# Fitting an antibody to a charged helical site on acylphosphatase

How can a binder cover a surface that mixes positive, negative and oily side chains? Charges stripped of water need new partners, while hydrocarbon needs a close fit. A mostly helical site on a bacterial acylphosphatase poses this problem for an antibody Fv.

Target sequence: MEPAQGAAHVLVRGRVQGVGFRWFVRKTANRLGIDGWVRNLPDGAVEAFVQGDDPALETMKEELSRGPRLARVDDLVWNARSQDSSCVSFVIRS

Starting Fv: VH: EVQLVESGGGLVQPGGSLRLSCAASGFTFSSYIMNWVRQAPGKGLEWVSWINKSGTNIYYADSVKGRFTISRDNAKNSLSLQMNSLRDEDTAVYYCAREEILTGASSLDVWGQGTTVTVSS VL: DIQMTQSPSSVSASVGDRVTITCRASQGVTNWLAWYQQKPGKAPKFLIYAASNLESGVPSRFSGSGSGTDFTLTISSLQPEDFATYYCLQLREFPDTFGGGTKVEIK

In silico complex, binder last:
């Protein structure tokens, strides 16, 4: 029996830019087998799209809520989405 | 029954090449991250390489970068490790291992019985 | 790289004894730590995931604890079949790293 698959759009706010957050996201996604992307937004937030199986996504949400050592995550918005079949790896976008 | 079976080990001279295979059965192979781990005689376990579900993202231990290539064929339920430019220190039992996320953390939950590589002049 | 320092390197104990094995990570790994048992000539056997959860079929005399950097595997009442080498593994950051192993000898 294989786990269910899903996807989400994520916004993370707080002290989350300039603290290695995007590298943390990519590293965590790779470890969990999650595909998608992450980027910095001009307003100081970090935006991501993540897709994978439900256990991986649950773990990813927990990890994003924690962030890397130097980050402070004040708010995390997680919105379920349909999977994007064109996402086959995890990338950092501009 | 979930099972991993390694093959392709043998005796090879320094500078030689060898290709290891791992046959998977009893689970949907394409849904799992896979690893190679090795153990030199009388020594501890050393992680060697990691490959994601689709085969598009790969990591290696520094000791094998540039010499070893991990790959997978999801249609054939097989994992491979191509080993080139072999050295004495590559002598080990090589295990393939399945990675699973359990209770919010990764672990290596299924292991094969291993295949032995001996690099000797 | 995260170094895993496992201690002791070996222990001699009698059947029925409590045995405690520790792993210390050079950086925090949260609960991304697993424990394995290995008998001579055999593949490692999966014991504990996420620092403290027993894999199916593992006897309840085994327990794991810890988070962050300091982790413990405890065998509450050593049995003859527990003679083996035990390894911890962190999977938080590449490269994945094992502890050096603890050989448990029955004497």
């Amino acid at each position: 029996m294989e786990p269910a698959q899903g996807a989400a759009h994520v916004l993370v706010r707080g002290r989350v830019q300039g603290v290695g957050f995007r590298w943390f996201v990519r590293k965590t996604a790779n470890r969990l087998g999650i595909d998608g992307w992450v980027r910095n937004l001009p307003d100081g937030a970090v935006e991501a799209f993540v897709q994978g199986d439900d256990p991986a996504l649950e773990t990813m949400k927990e990890e994003l809520s924690r962030g890397p050592r130097l980050a402070r995550v004040d708010d995390l918005v997680w919105n379920a989405r349909s999977q994007d079949s064109s996402c086959v790896s995890f990338v950092i976008r501009s | 029954e979930v099972q991993l079976v390694e093959s392709g080990g043998g005796l090879v001279q320094p500078g030689g090449s060898l290709r290891l295979s791992c046959a998977a059965s009893g689970f949907t192979f394409s849904s799992y991250i896979m690893n190679w781990v090795r153990q030199a005689p009388g020594k501890g376990l050393e992680w060697v390489s990691w490959i994601n579900k689709s085969g598009t993202n790969i990591y290696y231990a520094d000791s094998v970068k540039g010499r070893f290539t991990i790959s997978r064929d999801n249609a054939k339920n097989s994992l491979s490790l191509q080993m080139n430019s072999l050295r004495d220190e590559d002598t080990a039992v090589y295990y393939c291992a399945r990675e699973e996320i359990l209770t919010g953390a990764s672990s290596l939950d299924v292991w094969g019985q291993g295949t032995t590589v001996t690099v000797s002049s | 790289d995260i170094q895993m320092t496992q201690s002791p390197s070996s222990v001699s104990a009698s059947v029925g004894d409590r045995v405690t094995i520790t792993c210390r990570a050079s950086q925090g790994v949260t609960n991304w730590l697993a424990w394995y048992q290995q008998k001579p000539g055999k593949a490692p056997k999966f014991l504990i995931y996420a620092a403290s959860n027993l894999e199916s079929g593992v006897p309840s005399r085994f327990s794991g604890s810890g988070s962050g950097t300091d982790f413990t595997l405890t065998i509450s009442s050593l049995q003859p079949e527990d003679f083996a080498t035990y390894y911890c593994l962190q999977l938080r950051e590449f490269p994945d790293t094992f502890g050096g192993g603890t050989k448990v000898e029955i004497k």

All structures and binding effects here are computed predictions, not laboratory findings. H: and L: mark the binder's heavy and light chains, and unprefixed residues belong to the target. Numbering runs sequentially along each chain. Each round alters the template, meaning the best design so far.

## Round 1

Q: What follows from changing H:glycine 104 to leucine?

A: Predicted binding is weaker, so the starting design remains the template. H:Gly104 grazes Thr59, and with leucine the complex cannot be placed reliably. The loop may need glycine's small size or flexibility.

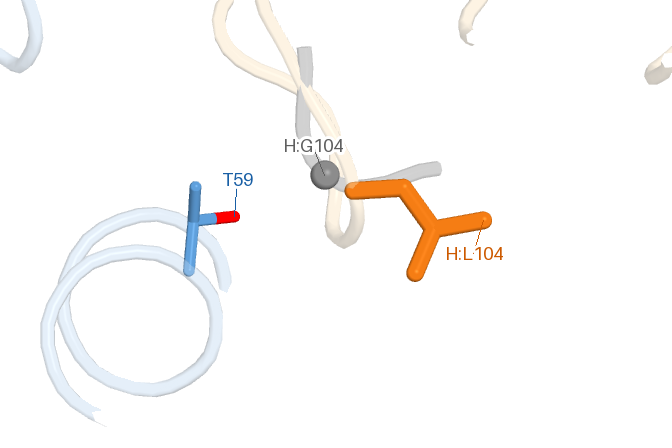
H:glycine 104 to leucine beside Thr59, with the old residue gray, the new one orange and the target blue. Dashes in these pictures mark polar contacts in a single prediction; the text counts only contacts that most of the models share.

## Round 2

Q: How does H:tyrosine 32 to lysine fare alongside H:lysine 53 to glutamate?

A: Computed binding goes down, and neither change is kept. H:Tyr32 has no steady target contact, whereas H:Lys53 forms a salt bridge with Asp53. Glutamate could repel that aspartate, but the variant's placement is uncertain and either change may contribute.

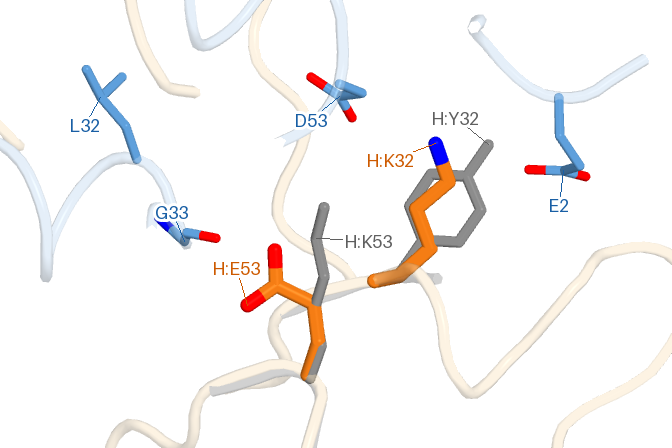
H:tyrosine 32 to lysine and H:lysine 53 to glutamate, overlaid on the template's pose near Glu2, Leu32, Gly33 and Asp53.

## Round 3

Q: What does L:phenylalanine 94 to valine do?

A: It is predicted to diminish binding, so phenylalanine stays. The ring lies against Arg31, which the shorter valine probably covers less well, although the variant yields no dependable structure to check.

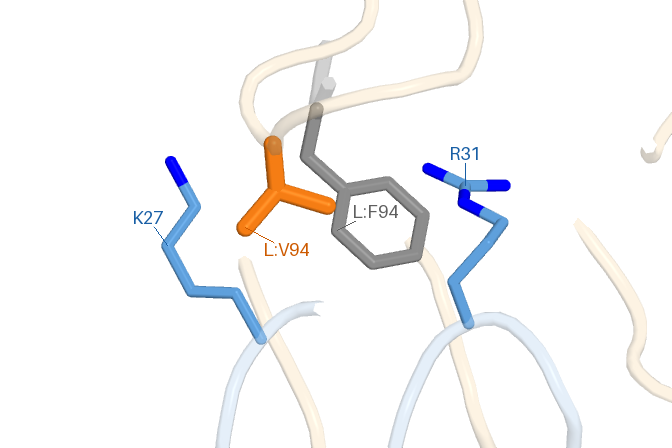
L:phenylalanine 94 to valine, with Lys27 and Arg31.

## Round 4

Q: What happens with H:serine 106 to proline plus L:aspartate 96 to serine?

A: Computed binding goes up, and both enter the template. H:Pro106 brushes Arg31 and Leu32 as serine does, while L:Ser96 replaces a salt bridge to Arg31 with a hydrogen bond. Elsewhere, the H:Gly104 backbone gains a hydrogen bond to Thr59, and H:Thr28 releases Glu2. Proline may stiffen the loop, but this round cannot separate the changes.

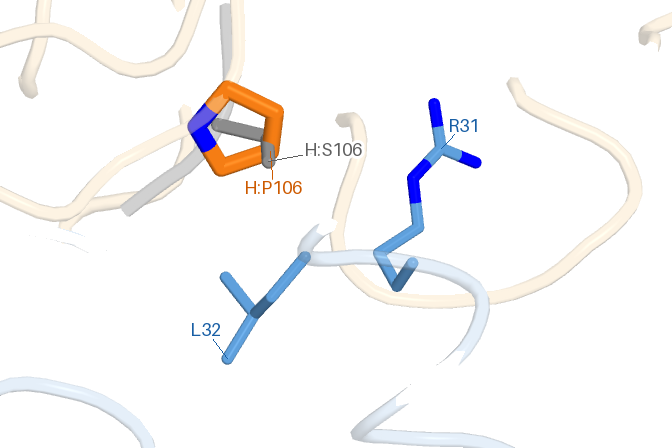
H:serine 106 to proline beside Arg31 and Leu32.

## Round 5

Q: How does the template respond to H:isoleucine 33 to histidine?

A: Predicted binding is stronger, and histidine is carried forward. Isoleucine only skims Asn30, Arg31 and Gly33, whereas histidine hydrogen-bonds to the Leu32 backbone. A polar ring plausibly suits the exposed backbone at this helix end, though neighboring contacts also rearrange.

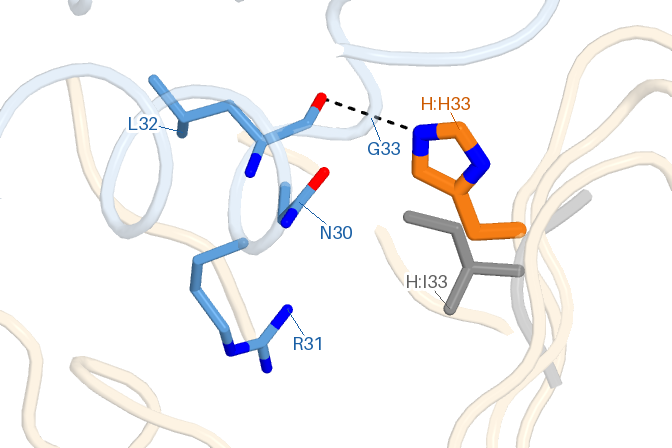
H:isoleucine 33 to histidine, with Asn30, Arg31, Leu32 and Gly33.

## Round 6

Q: What is the effect of H:threonine 103 to glycine?

A: The change is predicted to boost binding and joins the template. Neither residue steadily touches the target, and L:Arg92 loses a hydrogen bond to Thr28, so contacts do not explain the gain. Glycine may let the loop bend more easily.

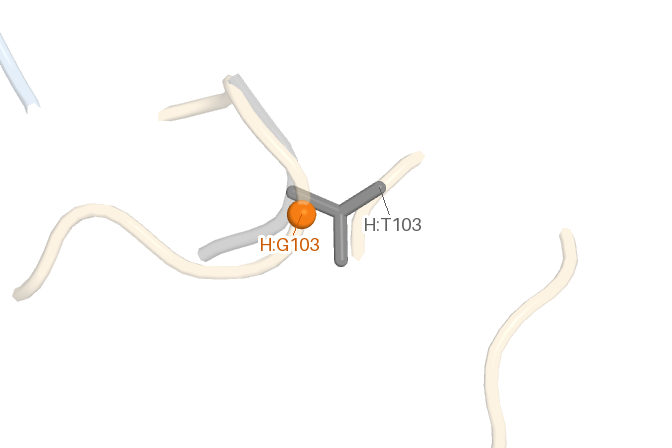
H:threonine 103 to glycine, with no target residue near enough to draw.

## Round 7

Q: What comes of H:tyrosine 59 to phenylalanine?

A: Computed binding goes up, and the template takes phenylalanine. Tyrosine hydrogen-bonds to Asn30; without the hydroxyl, the ring rests against that residue, and H:Thr56 settles against Val88. Closer packing may outweigh the lost bond.

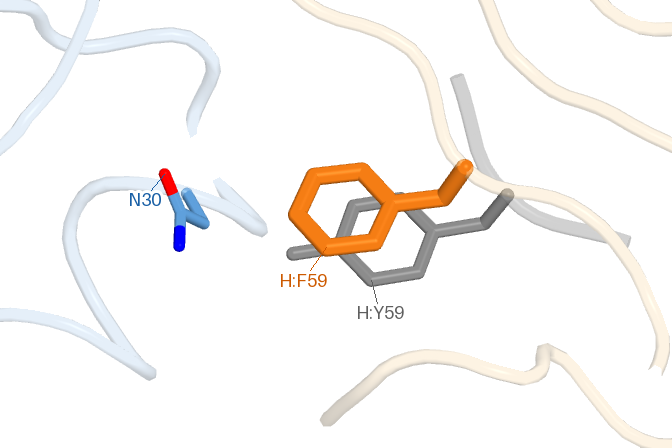
H:tyrosine 59 to phenylalanine beside Asn30.

## Round 8

Q: What if H:histidine 33 to asparagine accompanies H:phenylalanine 59 to tyrosine?

A: Predicted binding is weaker, and the template stands. H:His33 sits against Gly33 in the template, but asparagine hardly reaches it. H:Tyr59 regains its hydrogen bond to Asn30, while H:Pro106 loses its packing with Leu32. Round 7 suggests that tyrosine carries some of the cost, leaving asparagine's share unknown.

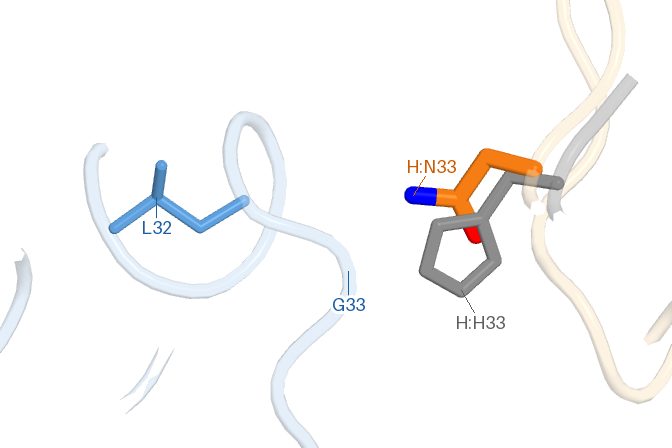
H:histidine 33 to asparagine near Leu32 and Gly33.

## Round 9

Q: How does H:serine 31 to glycine compare?

A: Computed binding is about level, and serine stays. Its hydrogen bond and packing with Glu2 fade to a light touch, while H:Tyr32 gains a hydrogen bond to the Met1 backbone, perhaps in compensation.

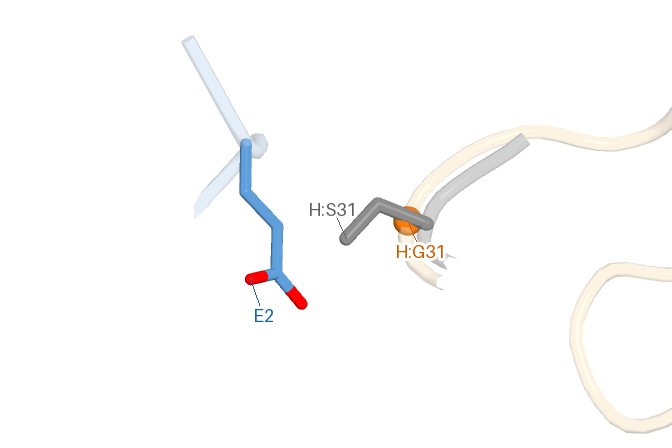
H:serine 31 to glycine beside Glu2.

## Round 10

Q: What results from H:asparagine 57 to lysine with L:serine 96 to aspartate?

A: The pair is predicted to diminish binding and is dropped. Lysine keeps the hydrogen bond to Asn30, bonds to the Ile34 backbone and pairs with Asp35, while L:Asp96 restores its salt bridge to Arg31. However, H:His33 leaves Gly33 and H:Thr56 leaves Val88. The new charge pairs may not repay those losses and the cost of shedding water.

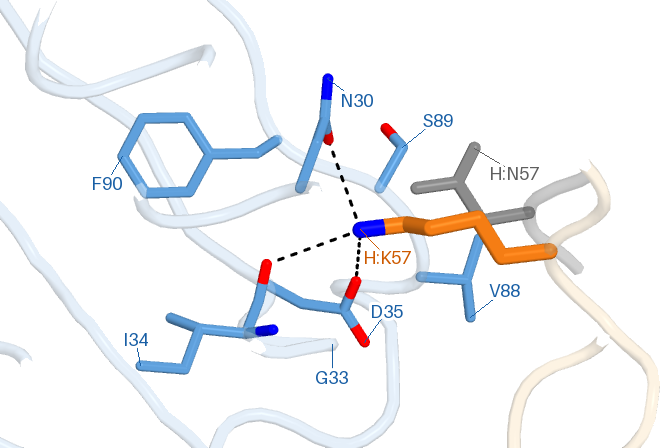
H:asparagine 57 to lysine among target residues including Asn30, Ile34, Asp35 and Val88.

## Round 11

Q: What does H:tryptophan 50 to alanine do?

A: Computed binding goes down sharply, so tryptophan remains. Its broad ring lies against Gly33, where the lack of a side chain allows a close approach. Alanine probably leaves a hollow, though the variant has no trustworthy placement.

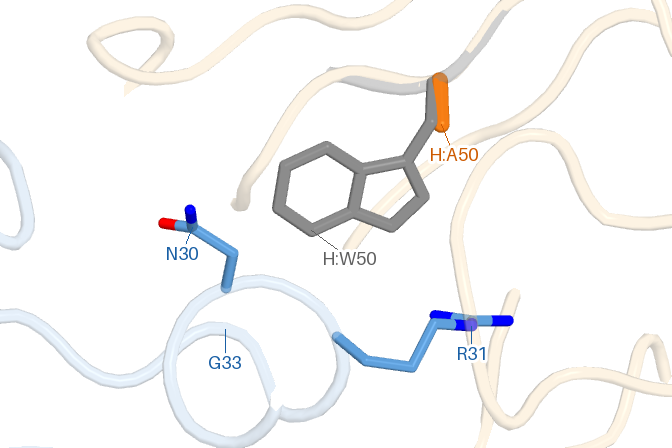
H:tryptophan 50 to alanine, overlaid on the template's pose near Asn30, Arg31 and Gly33.

## Round 12

Q: How does H:glutamate 99 to threonine fare?

A: Predicted binding is weaker, and glutamate is retained. Its salt bridge to Arg31 disappears, threonine finds no steady partner, and H:Pro106 loosens from Arg31 and Leu32. A new hydrogen bond from L:Ser96 to Arg31 apparently cannot make up the difference.

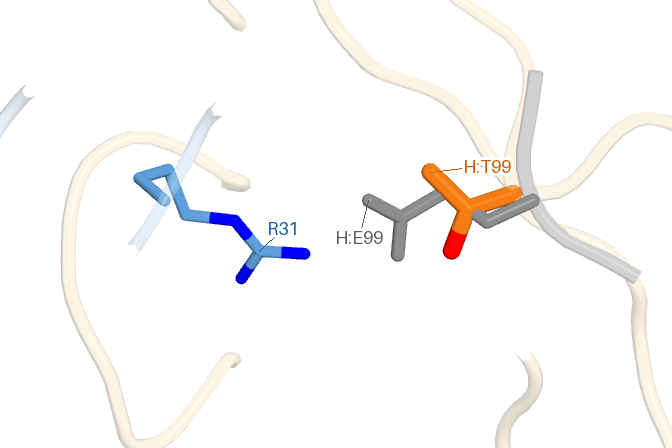
H:glutamate 99 to threonine beside Arg31.

## Round 13

Q: What follows from H:serine 31 to asparagine?

A: Predicted binding is essentially unchanged, and the template keeps serine. Asparagine still leans on Glu2 but lacks the hydrogen bond. Together with round 9, this suggests that the bond is worth little.

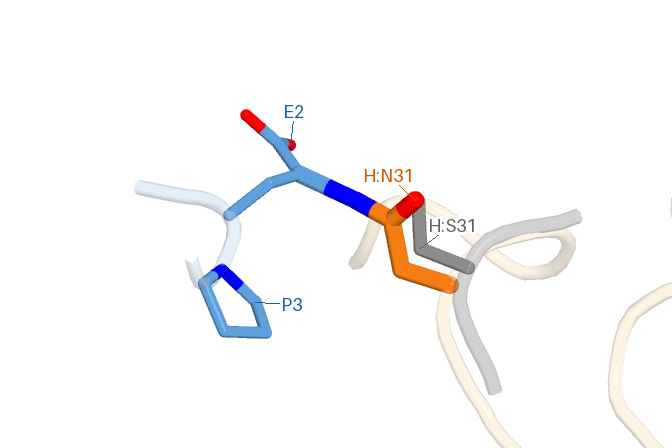
H:serine 31 to asparagine, with Glu2 and Pro3.

## Round 14

Q: What happens with H:glutamate 99 to arginine plus L:serine 96 to lysine?

A: Together they are predicted to diminish binding greatly, and both are discarded. In the template, H:Glu99 pairs with Arg31 and L:Ser96 lies at its edge. Crowding positive charges around that arginine probably causes repulsion, though no reliable complex emerges to show it.

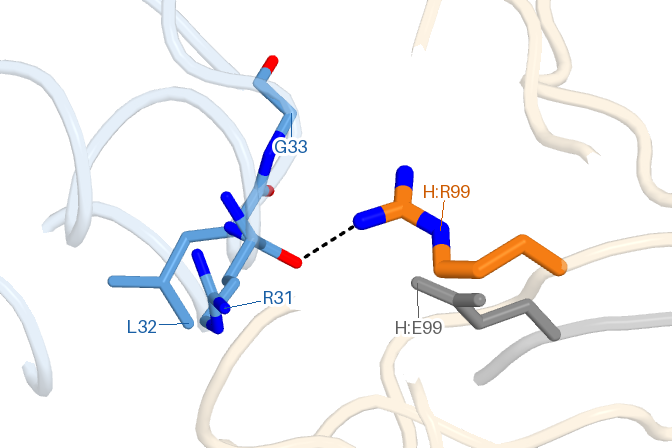
H:glutamate 99 to arginine near Arg31, Leu32 and Gly33.

## Round 15

Q: What comes of pairing H:tryptophan 50 to arginine with H:glycine 104 to tryptophan?

A: Predicted binding is far weaker, so the template holds. H:Arg50 trades the Gly33 contact for hydrogen bonds to the Asn30 and Arg31 backbone, bringing its charge near Arg31's. H:Trp104 reaches Glu62 but loses the backbone bond to Thr59. Given rounds 1 and 11, both changes may hurt.

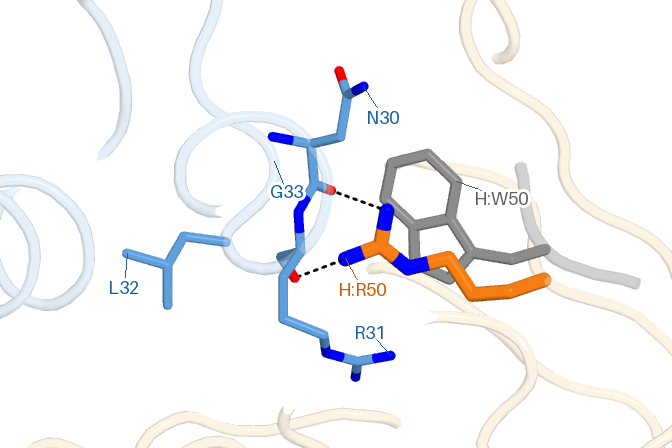
H:tryptophan 50 to arginine, with Asn30, Arg31, Leu32 and Gly33.

## Round 16

Q: How do L:leucine 91 to aspartate and L:phenylalanine 94 to leucine perform together?

A: Computed binding goes down steeply, and neither is adopted. Both positions keep their Arg31 contacts, and L:Asp91 even adds a salt bridge, so contacts alone do not explain the drop. Burying another carboxylate or losing the aromatic face may be costly.

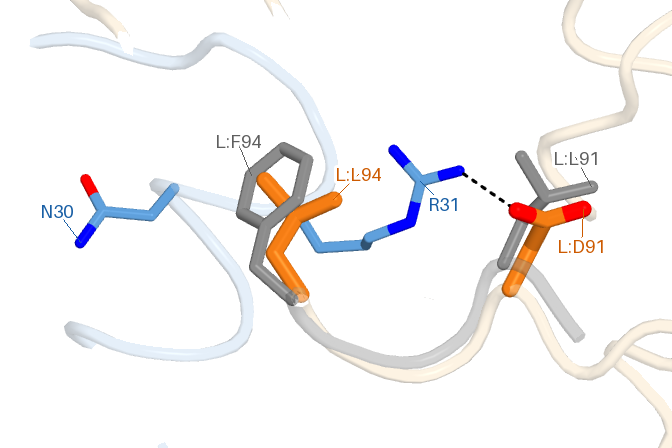
L:leucine 91 to aspartate and L:phenylalanine 94 to leucine beside Asn30 and Arg31.

## Round 17

Q: What is the effect of H:serine 31 to glycine with H:asparagine 57 to phenylalanine?

A: Predicted binding is much weaker, and the pair is set aside. H:Gly31 loses Glu2, while H:Phe57 exchanges the Asn30 hydrogen bond for packing against Trp23, Arg26 and Asn30. The binder shifts, giving up its Gly33 contacts and the Asp53 salt bridge. Because glycine alone is neutral in round 9, phenylalanine is the likelier cause.

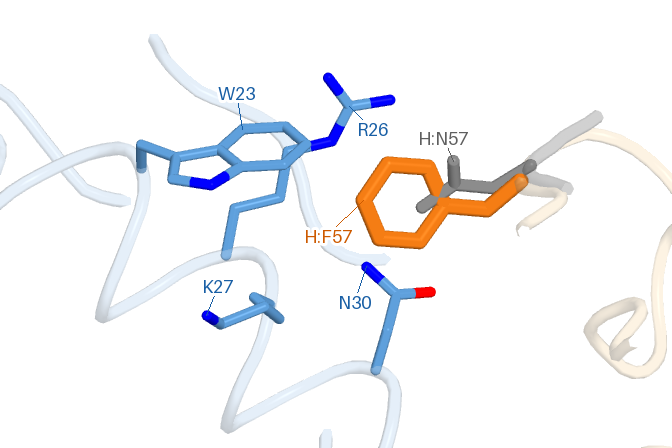
H:asparagine 57 to phenylalanine near Trp23, Arg26, Lys27 and Asn30, with the old binder overlaid on the new pose.

## What this target wants

The best design is the template from round 7, with far stronger predicted binding than the start. It carries H:His33, H:Phe59, H:Gly103, H:Pro106 and L:Ser96.

Final Fv: VH: EVQLVESGGGLVQPGGSLRLSCAASGFTFSSYHMNWVRQAPGKGLEWVSWINKSGTNIFYADSVKGRFTISRDNAKNSLSLQMNSLRDEDTAVYYCAREEILGGAPSLDVWGQGTTVTVSS VL: DIQMTQSPSSVSASVGDRVTITCRASQGVTNWLAWYQQKPGKAPKFLIYAASNLESGVPSRFSGSGSGTDFTLTISSLQPEDFATYYCLQLREFPSTFGGGTKVEIK

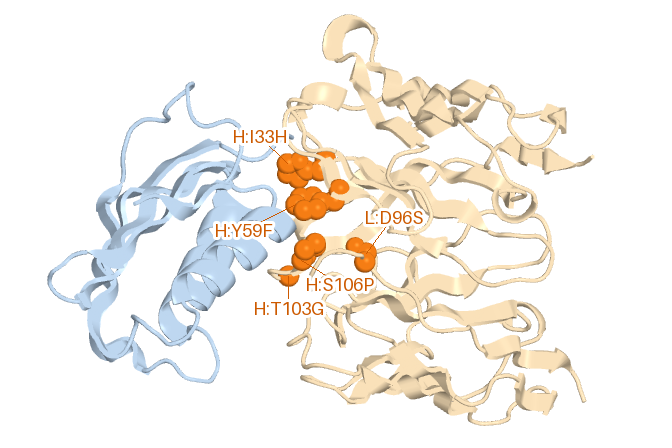
The final complex, with the target pale blue, the binder pale orange and side chains that differ from the start as orange spheres.

The predictions favor surrounding Arg31 with an acidic partner, H:Glu99, and the nonpolar surfaces of L:Trp32, L:Leu91, L:Phe94 and H:Pro106, with neutral L:Ser96 nearby. Variants that add either charge here fare worse, although each contains a second change.

At the helix end, they favor the rings of H:Trp50 and H:His33 against Gly33, with nonpolar H:Phe59 and small, polar H:Asn57 at Asn30. Glycine is preferred at H:103 and H:104, while H:Ile101 covers Pro55 and Ala56. Around the rim, the modelled complex matches charges: H:Lys53 with Asp53, L:Arg92 with Glu63 and L:Glu93 with Lys27. H:31 tolerates serine, glycine or asparagine.

The predictions argue against shrinking H:Trp50 or L:Phe94, adding bulk at H:57 or H:104, placing positive charge beside Arg31, and assuming that an extra salt bridge makes a better design.